Q: What is the target, and what is the starting binder?

A: The target is a TrbM/KikA/MpfK family conjugal transfer protein from Arsenophonus, possibly just one domain of it. The binder is an antibody Fv, with each chain numbered sequentially.

Q: Here is the target sequence: MRKTFLLLIITLFSGYSVAQNVDTDDPCTVFLCMAGKVRGENPSECAAPVKTFVNILKWKKGHIRWSKTIDARKVFLSGCAEADPVEISKIISKFGRMR

And here is the starting binder: VH: EVQLVQSGAEVKKPGASVKVSCKASGYTFTLFKIYWVRQAPGQGLEWIGEISPGSGGTNFNEKFKSRATLTVDTSTSTAYLELSSLRSEDTAVYYCARLETTSYWGQGTLVTVSS VL: DIQMTQSPSSLSASVGDRVTITCKASQNIYRVLAWFQQKPGKAPKGLIRSASYLLSGVPSRFSGSGSGTDFTLTISSLQPEDFATYYCQQLYGGTSTFGQGTKVEIK

This is the structural model for those sequences.
């Protein structure tokens, strides 16, 4: 049973069931999915949380303002109080400009 | 499954130090802060401090800041609380915890300070 | 420091009752508040984070609400296993504080 942790987000979130009671707009859920994505994990249950992250966009005159978009994405992930700040920085470094 | 397993009970004399370990398993240790909380007999929960395993950064309850040290060993996924200059009022159960989507608390470590 | 004041300190209730516990912060903590349950001789168990997000495996009869300074934990229909002590915890601003606890007893 412990081996099945690798087939879900479990390698990073042991005992967590993404398929049940998941708030796709919750900063901690999005953090977990994005941290998994940094490590090459992209389970189907994370599709909606990842969309929440990529849909955080700041616009100026019809163009994406990437510096403001990155800041907004960082602020959103920081809404997860227990998240390690270094891990948030890794997510932003790798995916802060992701579409 | 996520587990936080703490070191065993300690009996200390006033003025001594204690070091409590908390070994984490079942998740990527550097993702989440480790919180340290204590509970004196018959009393409520008291936050001691927290450590971010990725950076080693810490925050403390001012009450403990001069006597508490929080460290991690990422190679063994273990967090440590060291509390110095122990007094009888430091007698308590000490917990490590991770605040996540499910309850992740260590089993507690009883530290008894008596002459 | 941010002080957290729980009310009431204790209460007596019957199975099936609706139970409400409140927690008041001494300053704005936005929604950065968690609720815990603790039974005698056991480690605490998380119930709710971010004021209203129910943790995995927690029964739906538990709910949390509030923002700013005033927060509420509600048990819609008290069950025998819900007799315990409940704590709120603020996690805002790099420090943390627990409320003093609310003991829920059978009567």
């Amino acid at each position: 049973m412990r081996k099945t942790f690798l087939l879900l987000i479990i390698t990073l979130f042991s005992g967590y069931s993404v398929a049940q009671n998941v708030d796709t707009d919750d900063p901690c859920t999005v953090f977990l999915c994005m941290a998994g994505k940094v490590r090459g994990e992209n389970p189907s249950e994370c599709a909606a949380p990842v969309k929440t992250f990529v849909n955080i966009l700041k616009w100026k005159k019809g163009h994406i303002r990437w510096s403001k978009t990155i800041d907004a994405r960082k602020v959103f992930l920081s809404g997860c109080a227990e998240a390690d700040p270094v891990e948030i920085s890794k997510i932003i470094s790798k995916f802060g400009r992701m579409r | 499954e996520v587990q936080l397993v703490q070191s065993g009970a300690e009996v200390k004399k006033p003025g001594a130090s204690v070091k409590v370990s908390c070994k984490a398993s079942g998740y990527t240790f550097t993702l989440f802060k480790i919180y340290w909380v204590r509970q004196a007999p018959g009393q409520g929960l008291e936050w001691i401090g927290e450590i971010s395993p990725g950076s080693g950064g810490t925050n403390f309850n001012e009450k403990f800041k001069s006597r508490a040290t929080l460290t991690v060993d990422t190679s063994t996924s273990t967090a440590y609380l060291e509390l110095s200059s122990l007094r009888s009022e430091d007698t308590a159960v000490y917990y490590c915890a991770r605040l996540e989507t499910t309850s992740y608390w260590g089993q507690g470590t009883l530290v008894t300070v008596s002459s | 420091d941010i002080q957290m004041t729980q009310s009431p300190s204790s209460l007596s209730a019957s199975v099936g009752d609706r139970v409400t516990i409140t927690c008041k912060a001494s300053q704005n903590i936005y929604r950065v508040l968690a609720w815990f349950q603790q039974k005698p001789g056991k480690a605490p168990k998380g119930l709710i984070r971010s004021a209203s997000y129910l943790l995995s495996g927690v029964p739906s009869r538990f709910s949390g609400s509030g923002s700013g300074t005033d927060f509420t934990l509600t048990i819609s229909s008290l069950q025998p296993e819900d007799f315990a002590t409940y704590y709120c915890q603020q996690l805002y601003g790099g420090t943390s504080t627990f409320g003093q606890g609310t003991k829920v007893e059978i009567k």

Where do they meet?

A: The site includes the target's helical Phe31 and Leu32, an acidic stretch from Ala81 to Glu87, and loop residues Asp23 and Asp26. The heavy chain faces the first two regions and the light chain the third. All structures and binding changes here are computed predictions rather than measurements. Each mutant is compared with the parent, meaning the best design so far.

Q: What does heavy-chain K33F/P53K do to affinity for the target?

A: It is predicted to lower it. In the parent, Lys33 of CDR-H1 hydrogen-bonds to the backbones of target Ala81 and Glu82 and rests against Glu82, while Pro53 of CDR-H2 grazes target Asp84. The mutant cannot be placed reliably. Phenylalanine lacks lysine's charge and side-chain hydrogen bonding, and replacing proline may loosen its loop, but the two effects cannot be separated.

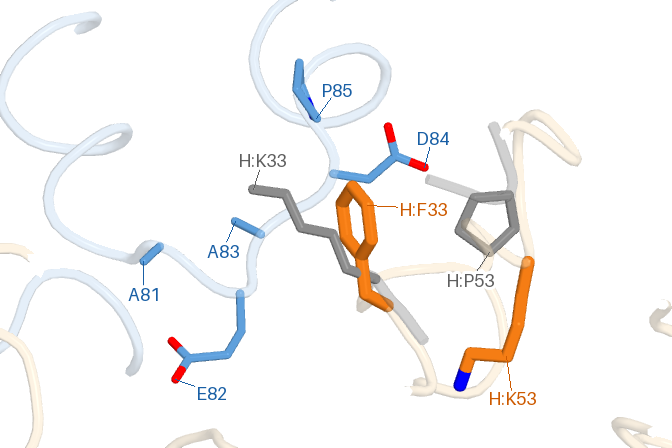
Heavy-chain K33F/P53K is shown near target Ala81 to Pro85, with old side chains gray, new ones orange and target residues blue. Each close-up shows one of several predicted models, with close polar atoms joined by dashes; the text goes by what most predictions agree on, which may be fewer bonds.

Q: Does heavy-chain Y35W improve recognition of the target?

A: No, predicted recognition is essentially unaffected. Tyr35 lies against target Glu82, whereas tryptophan lies against Ala81. One aromatic contact apparently substitutes for another, and the parent stays.

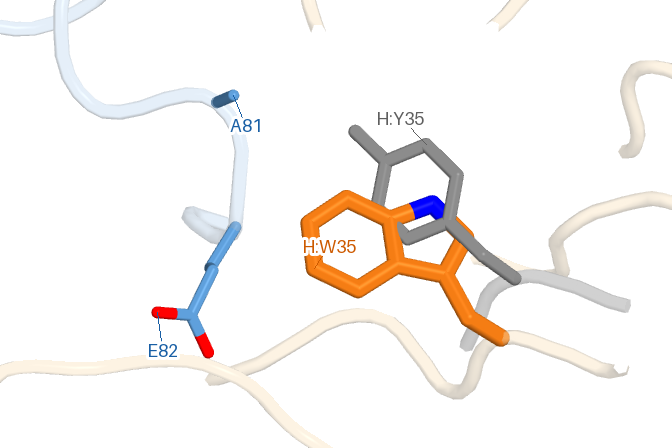
Heavy-chain Y35W is shown with target Ala81 and Glu82.

Q: Could heavy-chain L31A/F32Y weaken the interaction?

A: Yes, it is predicted to weaken it greatly. In CDR-H1, Leu31 makes a backbone hydrogen bond with target Asp84 and contacts Glu87, while Phe32 nestles against target Phe31, Leu32 and Glu82. No dependable binding arrangement emerges for the mutant. Tyrosine may push a hydroxyl into a largely nonpolar spot, though the shortened side chain at 31 could also contribute.

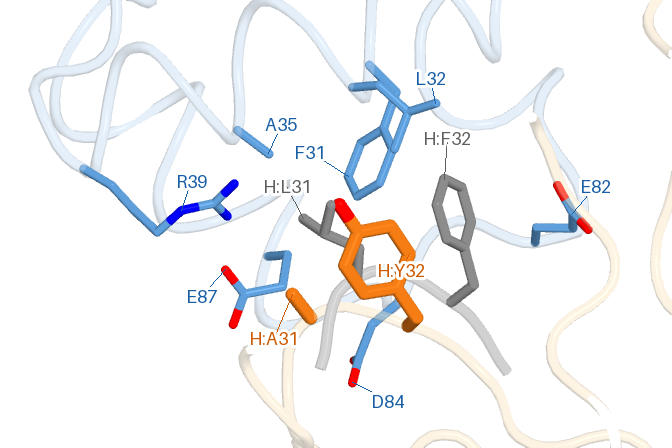
Heavy-chain L31A/F32Y is shown with target residues including Phe31, Leu32, Asp84 and Glu87.

Q: How does heavy-chain K33R affect affinity?

A: Predicted affinity falls. Where Lys33 bonds to the backbones of target Ala81 and Glu82, arginine leaves the complex poorly defined. Since the positive charge is preserved, this suggests that the fit also depends on lysine's slim shape and compact tip.

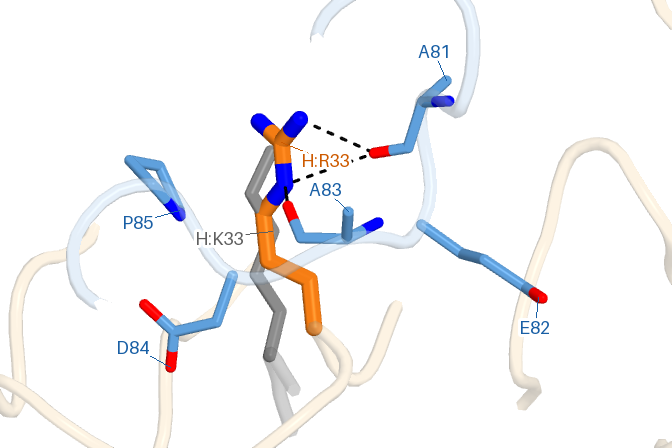
Heavy-chain K33R is shown beside target Ala81 to Pro85.

Q: Is the target better recognized with heavy-chain G26P?

A: No, computed recognition hardly changes. Neither glycine nor proline at this CDR-H1 position keeps a lasting contact with the target, so restricting the backbone here seems to matter little.

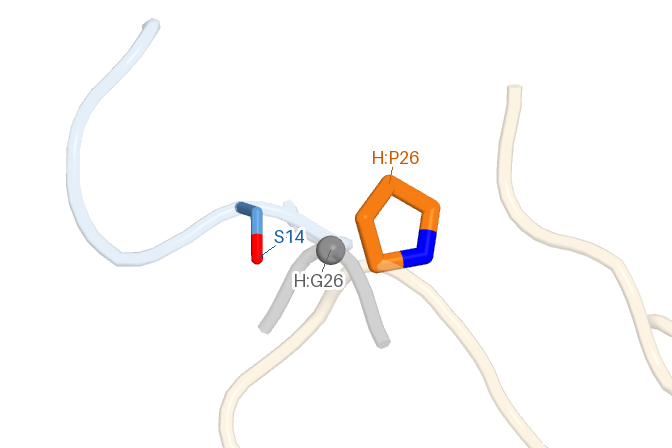
Heavy-chain G26P is shown with target Ser14.

Q: Might heavy-chain G26D loosen the interaction?

A: That is unlikely, as predicted binding stays similar. The binder shifts, but aspartate, like glycine, finds no regular partner on the target. The added charge is probably tolerated because it lies outside the contact area.

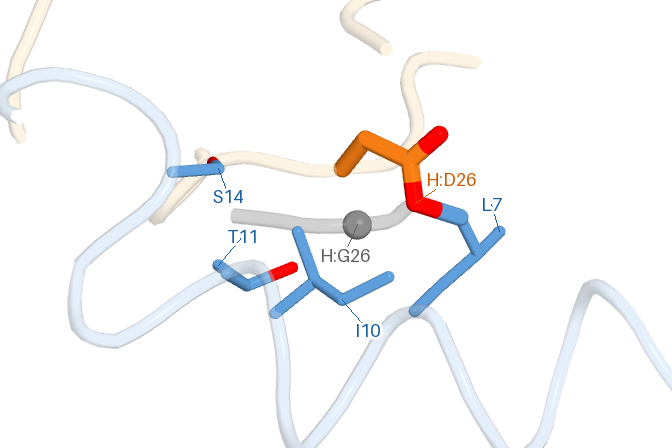
Heavy-chain G26D is shown with target Leu7, Ile10, Thr11 and Ser14.

Q: What does light-chain L91Y do to affinity?

A: Nothing meaningful, by prediction. Leu91 of CDR-L3 only brushes target Ala81, and the larger tyrosine makes fuller contact. The binder repositions, and heavy-chain Glu100 gains a backbone hydrogen bond to target Glu82. These additions bring no clear benefit, so the parent is kept.

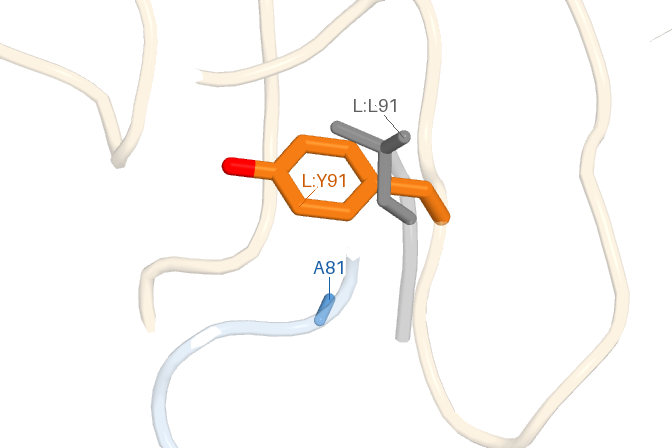
Light-chain L91Y is shown with target Ala81.

Q: Does heavy-chain L31S confer better recognition?

A: No, modelled recognition is about the same. Serine preserves leucine's backbone bond with target Asp84 and its contact with Glu87, and adds a hydrogen bond to Glu87. As the binder shifts, heavy-chain Lys33 settles against target Ala81 and heavy-chain Ser55 gains a backbone bond to Asp84. Position 31 seems to work largely through its backbone, which casts more suspicion on F32Y in the earlier pair without proving it responsible.

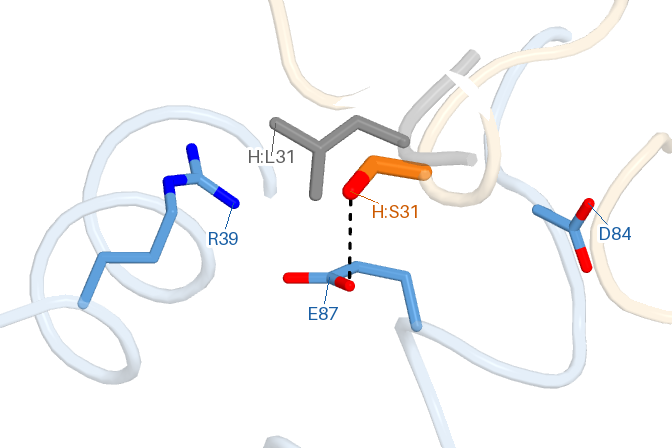
Heavy-chain L31S is shown with target Arg39, Asp84 and Glu87, the old binder overlaid on the new pose.

Q: Could light-chain Y53I weaken the interaction?

A: Probably not; it is expected to stay similar. Tyr53 of CDR-L2 touches and hydrogen-bonds to target Asp23. Isoleucine gives up both and leans on Asp26 instead, so that hydrogen bond appears dispensable.

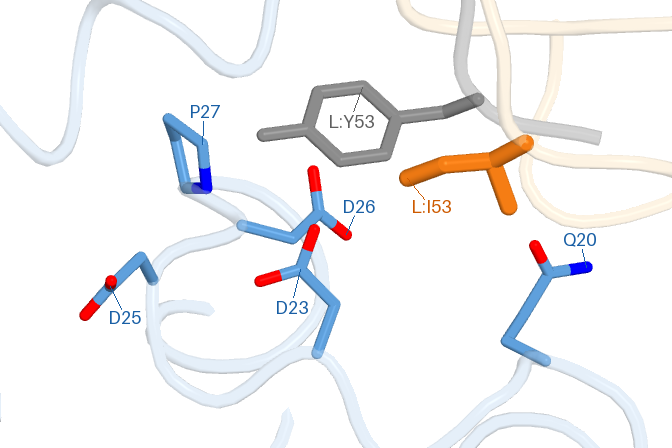
Light-chain Y53I is shown with target residues including Asp23 and Asp26.

Q: What happens to affinity with heavy-chain Y35E?

A: It drops in the prediction. Tyr35 rests on target Glu82, and with glutamate the binder has no trustworthy placement. Two neighboring carboxylates would plausibly repel, and the aromatic surface that tryptophan preserved is gone.

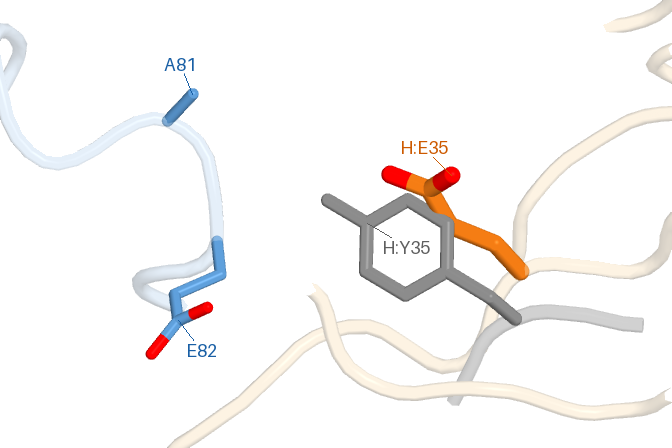
Heavy-chain Y35E is shown with target Ala81 and Glu82.

Q: Does heavy-chain K33T improve recognition?

A: No, predicted recognition worsens, and the docking becomes uncertain. Threonine is uncharged and probably too short to reproduce lysine's bond to target Ala81 or its contact along Glu82. Together with the arginine result, this points to a need for both reach and a slender shape.

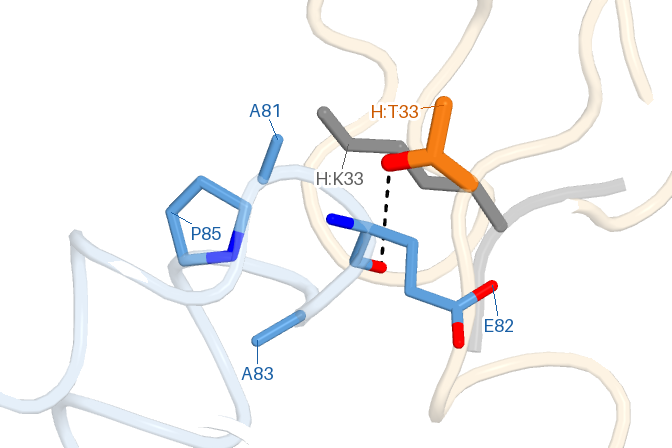
Heavy-chain K33T is shown with target Ala81, Glu82, Ala83 and Pro85.

Q: Could heavy-chain Y27F weaken binding?

A: Yes, it is predicted to. Tyr27 of CDR-H1 only skims target Thr11 and Leu12, yet removing its hydroxyl leaves the binder's position unresolved. Those faint contacts do not explain the loss.

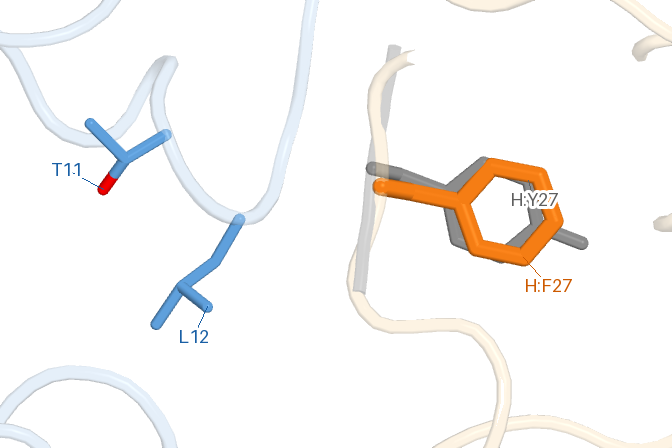
Heavy-chain Y27F is shown with target Thr11 and Leu12, the mutant overlaid on the parent's pose.

Q: What does heavy-chain F32L do to affinity?

A: It raises predicted affinity, and this mutant becomes the parent. Leucine keeps phenylalanine's contacts with target Phe31 and Glu82 but lets go of target Leu32. The binder shifts, and heavy-chain Glu100 gains a backbone hydrogen bond to Glu82. That bond also appeared with light-chain L91Y without helping, so a smaller nonpolar side chain may simply let the loop sit more comfortably.

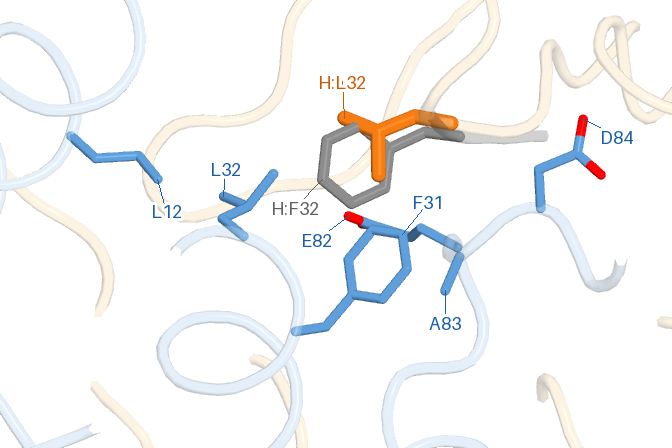
Heavy-chain F32L is shown with target residues including Phe31, Leu32 and Glu82.

Q: Does heavy-chain T30H sharpen recognition?

A: No, computed recognition declines. Threonine and histidine at this CDR-H1 position both make only glancing contact with target Arg39, Asp84 and Glu87. The binder moves, but the contacts offer no clear cause.

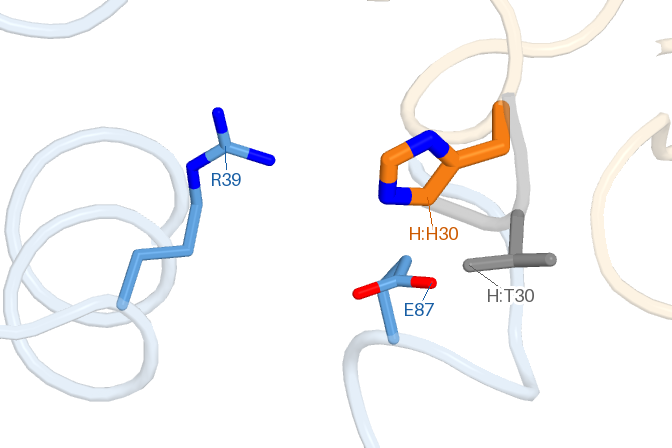
Heavy-chain T30H is shown with target Arg39 and Glu87.

Q: Could heavy-chain T101K with light-chain L91D weaken the interaction?

A: Yes, the prediction is weaker binding. Neither Thr101 in this parent's CDR-H3 nor the lysine holds a consistent target contact, while aspartate at 91 presses on target Ala81, which leucine only brushed. The binder shifts, gaining a backbone bond from heavy-chain Ser55 to target Asp84 but losing light-chain Arg49's contact with target Cys28. An acid near the target's acidic stretch may be unfavorable, although either substitution could be responsible.

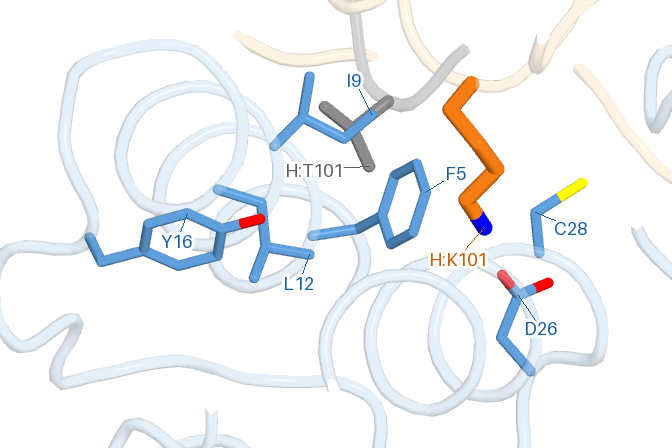
Heavy-chain T101K is shown with target residues including Tyr16, Asp26 and Cys28.

Q: How does heavy-chain E100F affect affinity?

A: It raises predicted affinity greatly, giving a new parent. Glu100 of CDR-H3 lies against target Leu32 and makes a backbone bond to Glu82. Phenylalanine forgoes that bond but contacts target Tyr16, Cys28, Phe31, Leu32 and Cys80. As the binder resettles, heavy-chain Val2 meets target Gly15, heavy-chain Tyr27 and Leu31 meet Tyr16, and heavy-chain Leu32 leaves Glu82. The likely reason for the gain is that a hydrophobic patch now buries an aromatic ring instead of facing a charge.

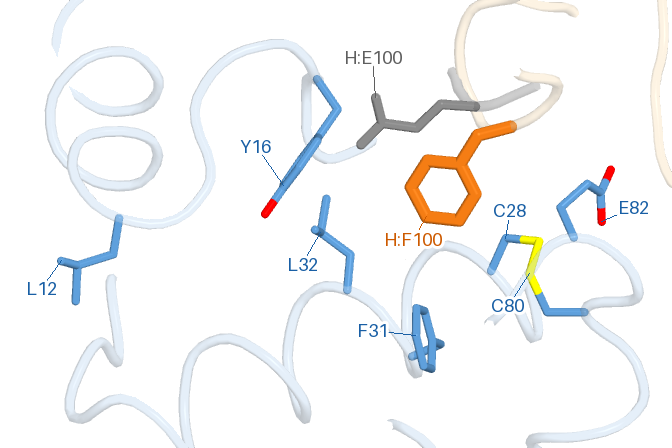
Heavy-chain E100F is shown with target residues including Tyr16, Cys28, Phe31, Leu32 and Cys80.

Q: Does heavy-chain P53Q/Y104T improve recognition?

A: No, predicted recognition becomes much worse, with no convincing arrangement of the complex. Pro53 has only slight contact with target Asp84, as does Tyr104 of CDR-H3 with target Gly15. They may instead support the shapes of their loops. Both mutants lacking Pro53 fare poorly, but each carries a second substitution.

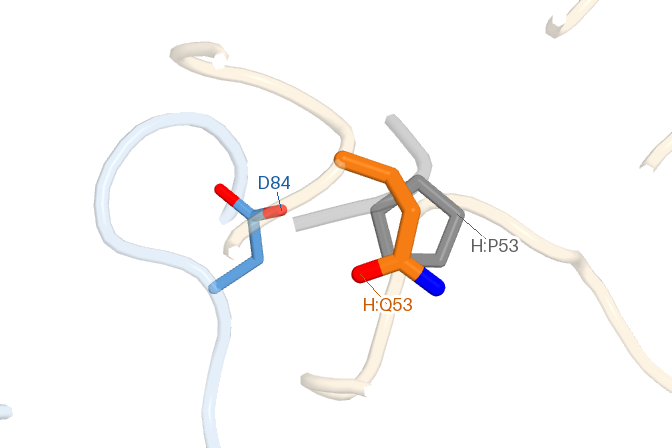
Heavy-chain P53Q is shown with target Asp84.

Q: Could heavy-chain S55R/G57D weaken the interaction?

A: That is unlikely; it is predicted to strengthen it, and the mutant becomes the parent. In CDR-H2, Ser55 just reaches target Asp84 and Val86, whereas arginine lies firmly against Val86. Position 57 stays clear of the target as either glycine or aspartate. Arginine's long side chain and positive charge plausibly suit this acidic region, but neither substitution is tested alone.

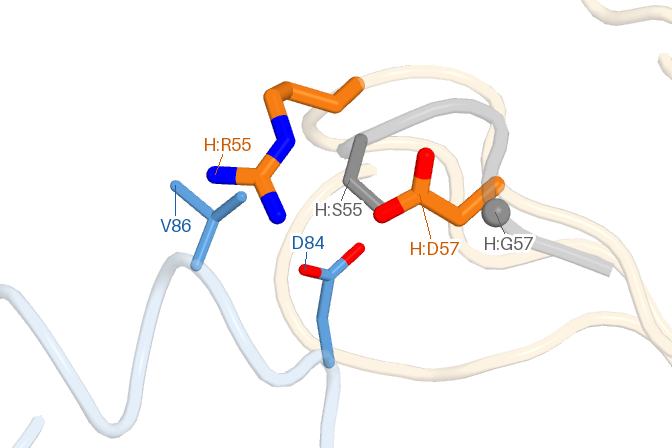
Heavy-chain S55R/G57D is shown with target Asp84 and Val86.

Q: Which design is best overall?

A: It is the one carrying heavy-chain F32L/S55R/G57D/E100F and the original light chain. It is predicted to bind far better than the start, with a confidently modelled interface.

Its sequence is: VH: EVQLVQSGAEVKKPGASVKVSCKASGYTFTLLKIYWVRQAPGQGLEWIGEISPGRGDTNFNEKFKSRATLTVDTSTSTAYLELSSLRSEDTAVYYCARLFTTSYWGQGTLVTVSS VL: DIQMTQSPSSLSASVGDRVTITCKASQNIYRVLAWFQQKPGKAPKGLIRSASYLLSGVPSRFSGSGSGTDFTLTISSLQPEDFATYYCQQLYGGTSTFGQGTKVEIK

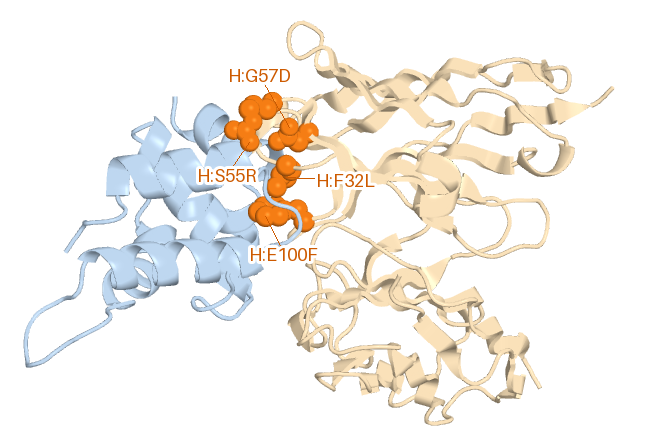
The final complex is shown with the target pale blue, the binder pale orange and the side chains that differ from the start as orange spheres.

Q: What does this target want from a binder?

A: The predictions favor an aromatic ring at heavy-chain 100, against the target's Cys28, Phe31, Leu32 and Cys80, with heavy-chain Thr101 also touching Cys28. At heavy-chain 32, they prefer leucine to phenylalanine.

Along the target's acidic stretch, they favor heavy-chain Lys33 bonding to the Ala81 and Glu82 backbones, and an aromatic residue at heavy-chain 35. The backbones of heavy-chain 31 and Gly54 hold Asp84, with leucine or serine acceptable at 31. Heavy-chain Arg55, introduced together with Asp57, covers Val86. On the other side, light-chain Arg49 forms a salt bridge with target Asp26, and light-chain Tyr53 bonds to Asp23, though isoleucine serves about as well there.

In the heavy chain, the predictions argue against replacing Lys33, even with arginine, and against glutamate at 35 or 100, phenylalanine at 27 and histidine at 30. Evidence from paired substitutions also counsels caution about tyrosine at heavy-chain 32, losing heavy-chain Pro53 or Tyr104, and adding charges at heavy-chain 101 and light-chain 91.